Interviewer: A tryptophan sits on one strand of the target, with both strands of our minibinder reaching it. The target is immunity protein 50 of a polymorphic toxin system, from Kribbella.

Target sequence: MTPYENLPGFDTYVLEESWVLDVTARPGSVVFRLDLVLTPEHPRYKLPHPGNNLFYLDGQLVFEEVTDLEWVAQGAPPAIDATGEIDYGHIDTMTWDSGLYELQGDWGEMRVRARAARLVLDDSGSGDRSS

Starting binder: NIPIELKPQRPDNSIESILEAGERMVSVIHEWSKEGGSASFSETYTLDGKSYALKASFDGDFYHVSFGEEKESFAEPSEIREAVEKLIKKVQ

Computed backbone of the complex, before any changes:
Amino acid sequence: MTPYENLPGFDTYVLEESWVLDVTARPGSVVFRLDLVLTPEHPRYKLPHPGNNLFYLDGQLVFEEVTDLEWVAQGAPPAIDATGEIDYGHIDTMTWDSGLYELQGDWGEMRVRARAARLVLDDSGSGDRSS
Amino acid sequence: NIPIELKPQRPDNSIESILEAGERMVSVIHEWSKEGGSASFSETYTLDGKSYALKASFDGDFYHVSFGEEKESFAEPSEIREAVEKLIKKVQ
């Protein structure tokens, strides 16, 4: 069992503090839309805006070549922020073992058998959130 | 043929919401099975102060749906709504 922090490409993110904005399941693919927390070691890290303790950028957690999906959703209502956006809490845990990813959060529990999982930041050129 | 996507839903414990959830679950499971994949879903609803898990899966021949301890099976995805209606009536 491998915690997500030890997977390639994951060690400069903090999923437990990131916000789940959406989850979409399609044949072969599961995608989490996230407001991702970066660590200071990330090349795109910037000091947080006043009033925030963490630096966020929008992105996705993408599971590729998914063959098996089990999703046990929680019945808790999502949160709605001041702009009307909905969030489903965090990814509290994510582990990998022999192609099987297991995730847990307020949105539920998910088991995903996939070839790979990748974190992808949205195109940051002019699209960074500044507010 | 429009791709079917399953997203987290805020549970509304109305009977219509349970029926719609069953329809979405089986639609996604059906699309996954056409691509050789497997999907299963569970979501909990509250009726008259008691919790029931709505679950759906496909074994290659039949869809299996349960609501709490009550179960139904059927061959065609279009049968899901009638199946969930029957299950809800059984737990009343």

How do they meet?

Designer: That residue is the target's Trp71, touched by the binder's Leu6, Pro8 and Phe41. The binder's second strand pairs with the target backbone from Thr67 to Ala73. All structures and effects here come from a prediction model, and real binding may differ.

Interviewer: What about changing binder proline 8 to phenylalanine and serine 42 to phenylalanine? Pro8 touches target Val23, Trp71 and Tyr88, while Ser42 pairs with the target strand and touches Val72.

Designer: The predicted effect is strongly negative. Phe8 reaches target Trp107 but loses Val23 and Trp71, and Phe42 adds no contacts. Either ring may be too bulky.

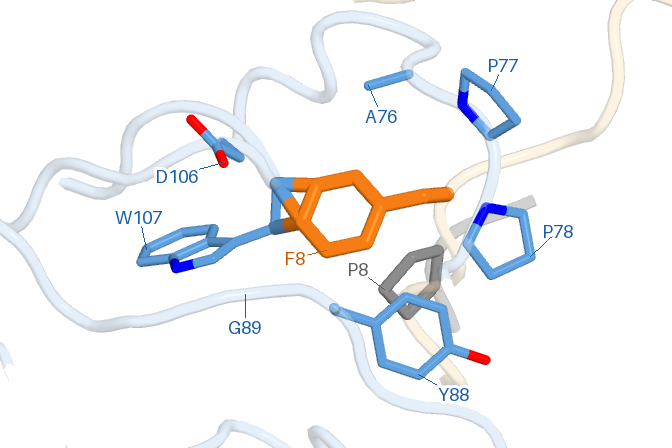
Proline 8 to phenylalanine near target Tyr88 and Trp107, with the old side chain gray, the new one orange and the target blue. Only one of the repeated predictions is pictured each time, with dashes for its possible hydrogen bonds; the text counts only contacts that most of the models share.

Interviewer: Suppose serine 38 goes to tyrosine and serine 42 to tryptophan. Both hydrogen-bond to the target strand through their backbones.

Designer: This variant also has a large negative predicted effect. Trp42 loses the bond to target Ala73, and binder Trp32 leaves target Ala25. Large rings may disturb the strand pairing.

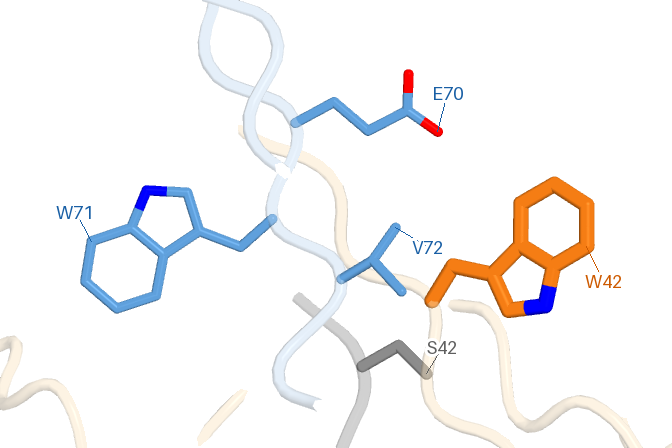
Serine 42 to tryptophan beside target Glu70, Trp71 and Val72.

Interviewer: And glutamate 5 to valine with phenylalanine 41 to isoleucine? Glu5 rests on target Thr24, and Phe41 on Leu69 and Trp71.

Designer: The prediction is negative. Val5 only grazes the target and Ile41 loses Leu69, so isoleucine perhaps covers that hydrophobic patch less well.

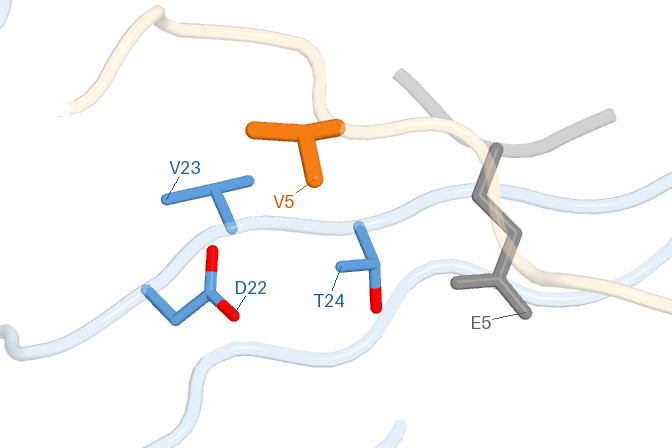
Glutamate 5 to valine near target Asp22, Val23 and Thr24.

Interviewer: What of arginine 10 to phenylalanine with phenylalanine 41 to tryptophan? Arg10 lies against target Pro77 and Pro78.

Designer: The predicted effect is sharply negative, although Phe10 touches more of that loop. Trp41 loses target Leu69 just as isoleucine does, hinting that shape matters more than size.

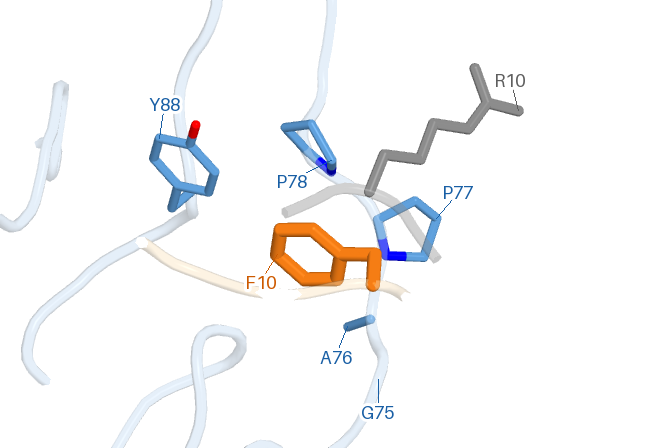
Arginine 10 to phenylalanine by target Gly75 to Pro78 and Tyr88.

Interviewer: Take glutamate 5 to asparagine and serine 38 to lysine, which pairs with target Thr67 and Leu69.

Designer: That comes out neutral, so the starting design remains the running best. Asn5 has no stable contact, and Lys38 keeps the backbone bonds, which need no particular side chain.

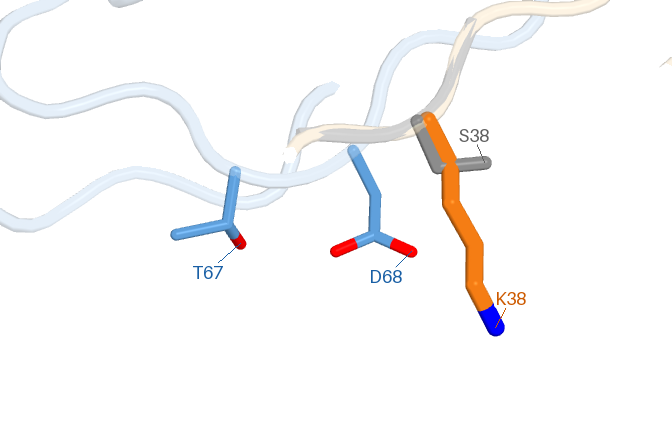
Serine 38 to lysine beside target Thr67 and Asp68.

Interviewer: How about serine 40 to arginine and glutamate 43 to aspartate? Ser40 pairs with target Leu69 and Trp71, and Glu43 touches Ala73.

Designer: The predicted effect is positive, and both replacements carry forward. Arg40 keeps the pairing and forms salt bridges with target Asp68 and Glu70, despite the target's Arg111 nearby. Asp43 adds contact with target Gln74 and a hydrogen bond to the Gly75 backbone. Matching the acidic pair plausibly helps, though either replacement could contribute.

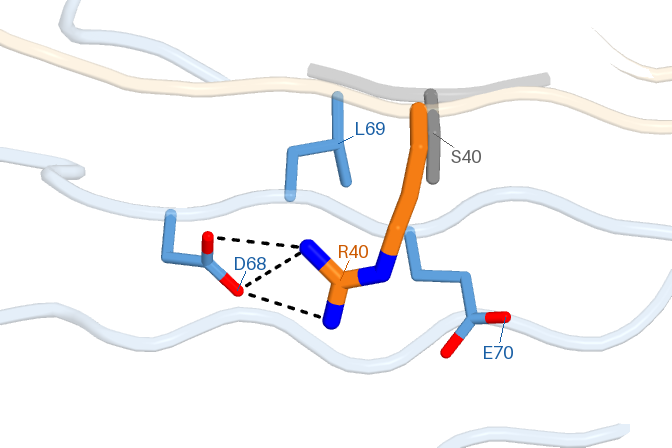
Serine 40 to arginine alongside target Asp68, Leu69 and Glu70.

Interviewer: From that running best, consider glutamate 5 to tryptophan and aspartate 43 to asparagine. Glu5 now touches target Thr24 and Arg26, and Asp43 spans Ala73 to Gly75.

Designer: The predicted effect is neutral, and neither is kept. Trp5 retains only Thr24, while Asn43 bonds to the Gln74 backbone instead. Both positions seem to have some latitude.

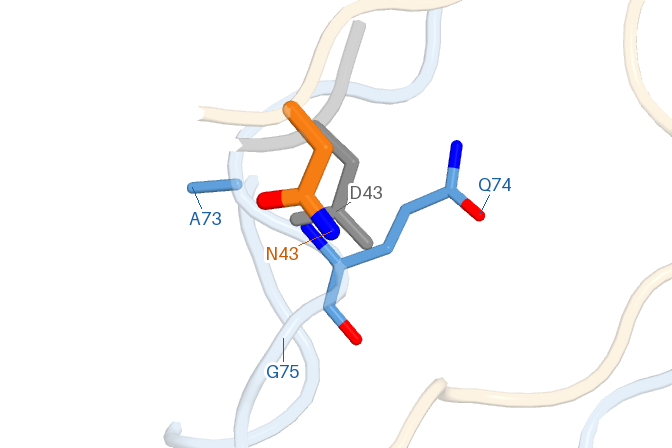
Aspartate 43 to asparagine near target Ala73, Gln74 and Gly75.

Interviewer: What about isoleucine 4 to aspartate and lysine 7 to isoleucine? Ile4 skims the target around Arg26, while Lys7 has a salt bridge to Asp22 and a hydrogen bond to Thr24.

Designer: No real change is predicted. Asp4 stays peripheral, and Ile7 settles against target Val23, Trp71 and Tyr88. Hydrophobic contact may offset the lost polar bonds.

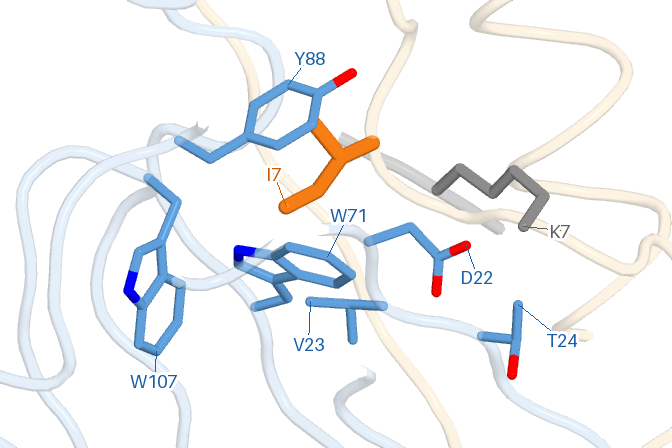
Lysine 7 to isoleucine among target Asp22, Val23, Trp71 and Tyr88.

Interviewer: And lysine 7 to methionine, at that same salt bridge, with serine 42 to phenylalanine, over target Val72?

Designer: Here the predicted effect is negative. Met7 reaches target Val20, Val23, Trp71, Tyr88 and Trp107, while binder Pro8 stops packing against Tyr88. Phe42 again adds nothing, making it a suspect, but the contacts don't settle the cause.

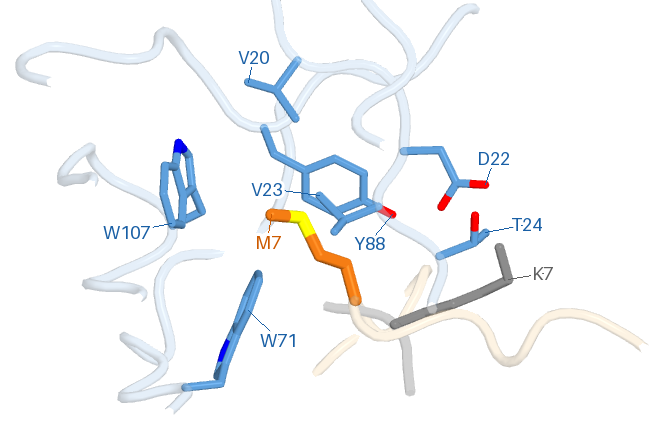
Lysine 7 to methionine near target Val20, Val23, Trp71, Tyr88 and Trp107.

Interviewer: Suppose glutamine 9 goes to tryptophan and glutamate 31 to asparagine. Gln9 has no lasting contact, and Glu31 brushes target Pro27.

Designer: The pair is neutral in the prediction. Trp9 finds target Pro78 and Asn31 still only brushes Pro27, probably too marginal to matter.

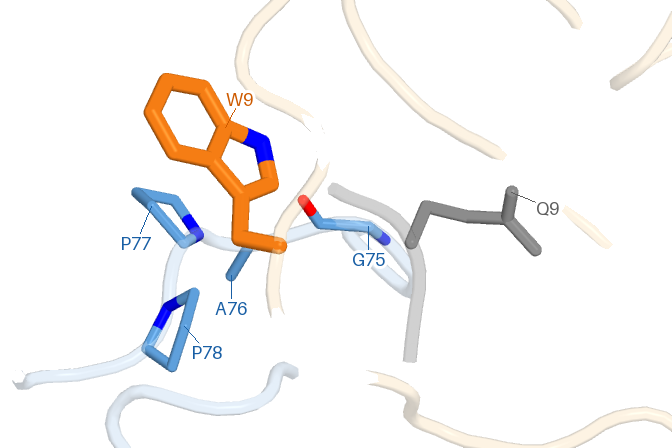
Glutamine 9 to tryptophan by target Gly75 to Pro78.

Interviewer: What about proline 8 to leucine with aspartate 43 to asparagine? Pro8 sits against target Val23, Trp71 and Tyr88, and Asp43 bonds to Gly75.

Designer: A positive effect is predicted, making this the running best. Leu8 keeps those neighbors, adds target Trp107 and forms a backbone hydrogen bond with Val23. Leucine has the amide hydrogen that proline lacks, and may fit the pocket better than phenylalanine. Asn43 touches only Ala73, so Leu8 is the likelier cause, though it is never tested alone.

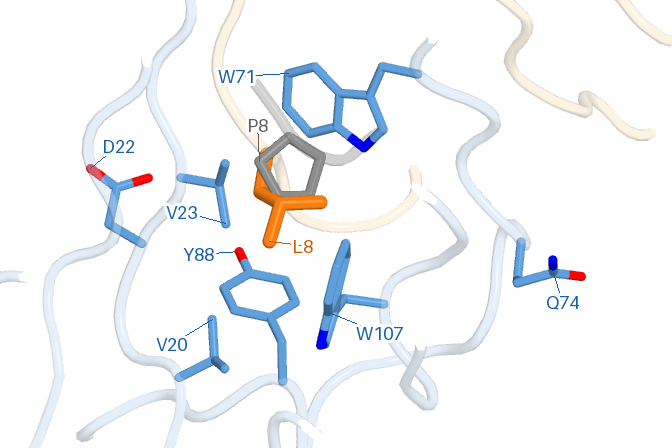
Proline 8 to leucine amid target Val23, Trp71, Tyr88 and Trp107.

Interviewer: Consider glutamate 31 to leucine and tryptophan 32 to leucine. Glu31 touches target Pro27, while Trp32 covers Arg26 to Gly28, Val66 and Leu69 and bonds to the Val66 backbone.

Designer: The predicted effect is negative. Leu31 keeps Pro27, but Leu32 touches only target Thr67, presumably being too small to span the site.

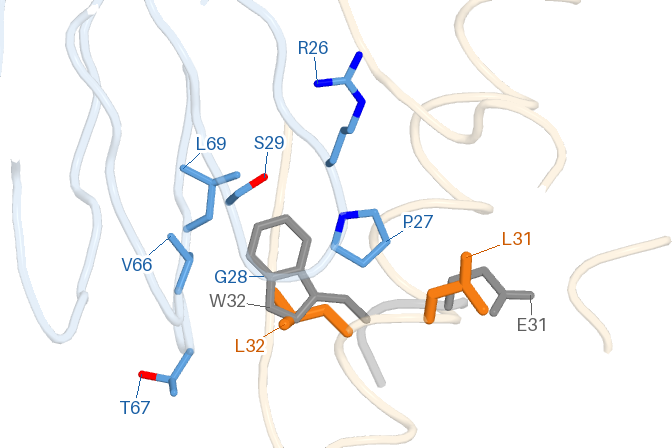
Tryptophan 32 to leucine and glutamate 31 to leucine near target Pro27, Val66 and Thr67.

Interviewer: And lysine 7 to threonine with serine 42 to tryptophan? Lys7 holds target Asp22 and Thr24, and Ser42 lies over Val72.

Designer: Strongly negative, by prediction. Thr7 touches Thr24 without the polar bonds, and Trp42 keeps serine's contacts. Every variant with a ring at 42 fares worse, although always alongside another replacement.

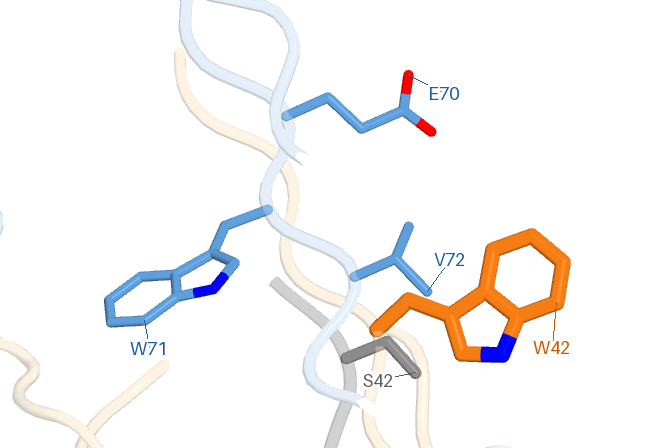
Serine 42 to tryptophan next to target Glu70, Trp71 and Val72.

Interviewer: How about glutamate 5 to tyrosine and phenylalanine 41 to alanine? Glu5 now has a salt bridge with target Arg26, and Phe41 touches Ala25, Leu69 and Trp71.

Designer: The model gives a large negative effect. Tyr5 keeps only Thr24, Ala41 scarcely reaches Trp71, and binder Leu8 loses its backbone bond. Removing the ring probably hollows out the interface.

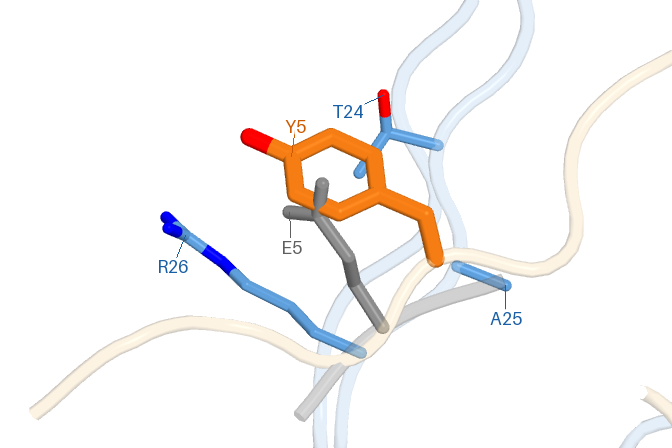
Glutamate 5 to tyrosine beside target Thr24, Ala25 and Arg26.

Interviewer: What of arginine 10 to tyrosine and alanine 39 to tryptophan? Arg10 touches target Pro78 and Ile86, and Ala39 grazes Leu69.

Designer: The predicted effect is markedly negative. Tyr10 shifts to target Ala76 through Pro78, and Trp39 covers Val66 through Leu69. Binder Pro11, Glu31 and Trp32 each lose a contact, so the added bulk may displace neighbors.

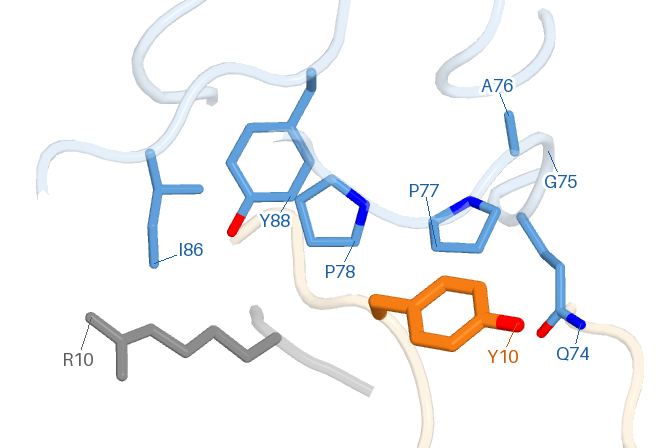
Arginine 10 to tyrosine near target Ala76, Pro77, Pro78 and Ile86.

Interviewer: Take glutamine 9 to methionine and arginine 40 to serine. Gln9 skims target Tyr88, and Arg40 bridges Asp68 and Glu70.

Designer: That is predicted to be negative. Met9 makes no stable contact, and Ser40 keeps only the backbone pairing. The lost salt bridges are the likely cost.

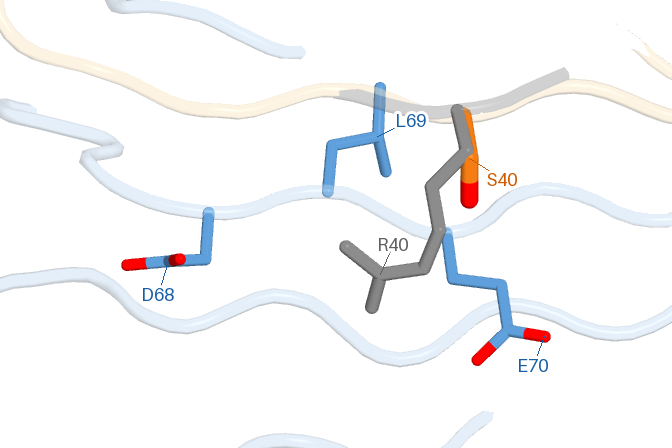
Arginine 40 to serine beside target Asp68, Leu69 and Glu70.

Interviewer: And lysine 7 to phenylalanine with tryptophan 32 to tyrosine? Lys7 bonds to target Asp22 and Thr24, and Trp32 spans Pro27 to Val66.

Designer: The predicted effect is neutral, so neither is kept. Phe7 touches only Thr24. Tyr32 preserves most of tryptophan's contacts and bonds to the target backbone at Arg26 and Gly28, suggesting another polar aromatic can serve.

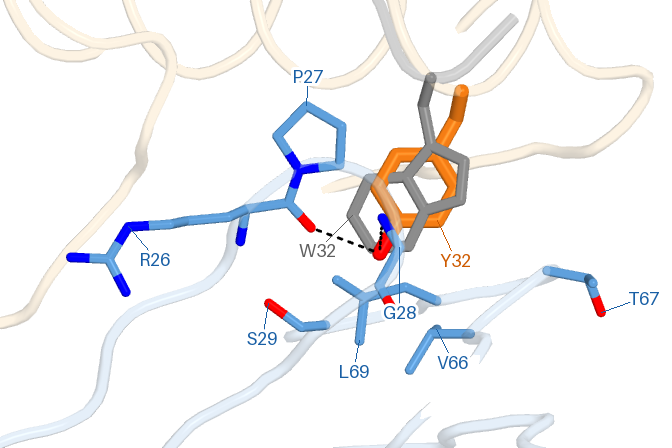
Tryptophan 32 to tyrosine among target Arg26, Pro27, Gly28, Val66 and Leu69.

Interviewer: Which design is best overall?

Designer: The one carrying Leu8, Arg40 and Asn43. Its predicted improvement over the start is large, and its modelled interface is confident.

Final binder: NIPIELKLQRPDNSIESILEAGERMVSVIHEWSKEGGSARFSNTYTLDGKSYALKASFDGDFYHVSFGEEKESFAEPSEIREAVEKLIKKVQ

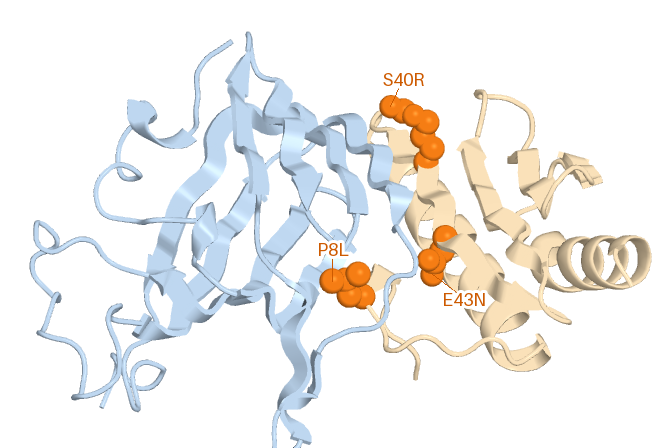
The final complex, with the target pale blue, the binder pale orange and side chains that differ from the start as orange spheres.

Interviewer: What does this target want from a binder?

Designer: The predictions favor backbone pairing on both sides, through binder positions 6 and 8 and through 38, 40 and 42. They favor leucine at 8 in the pocket by target Trp71, phenylalanine at 41 over Leu69, tryptophan or tyrosine at 32, and arginine at 40 facing Asp68 and Glu70. Binder positions 5, 7, 9 and 43 look more forgiving. With the caution that replacements come in pairs, the predictions argue against rings at 8, 10, 39 and 42, shrinking 32 to leucine, and replacing Phe41, even when the new side chain touches more of the target.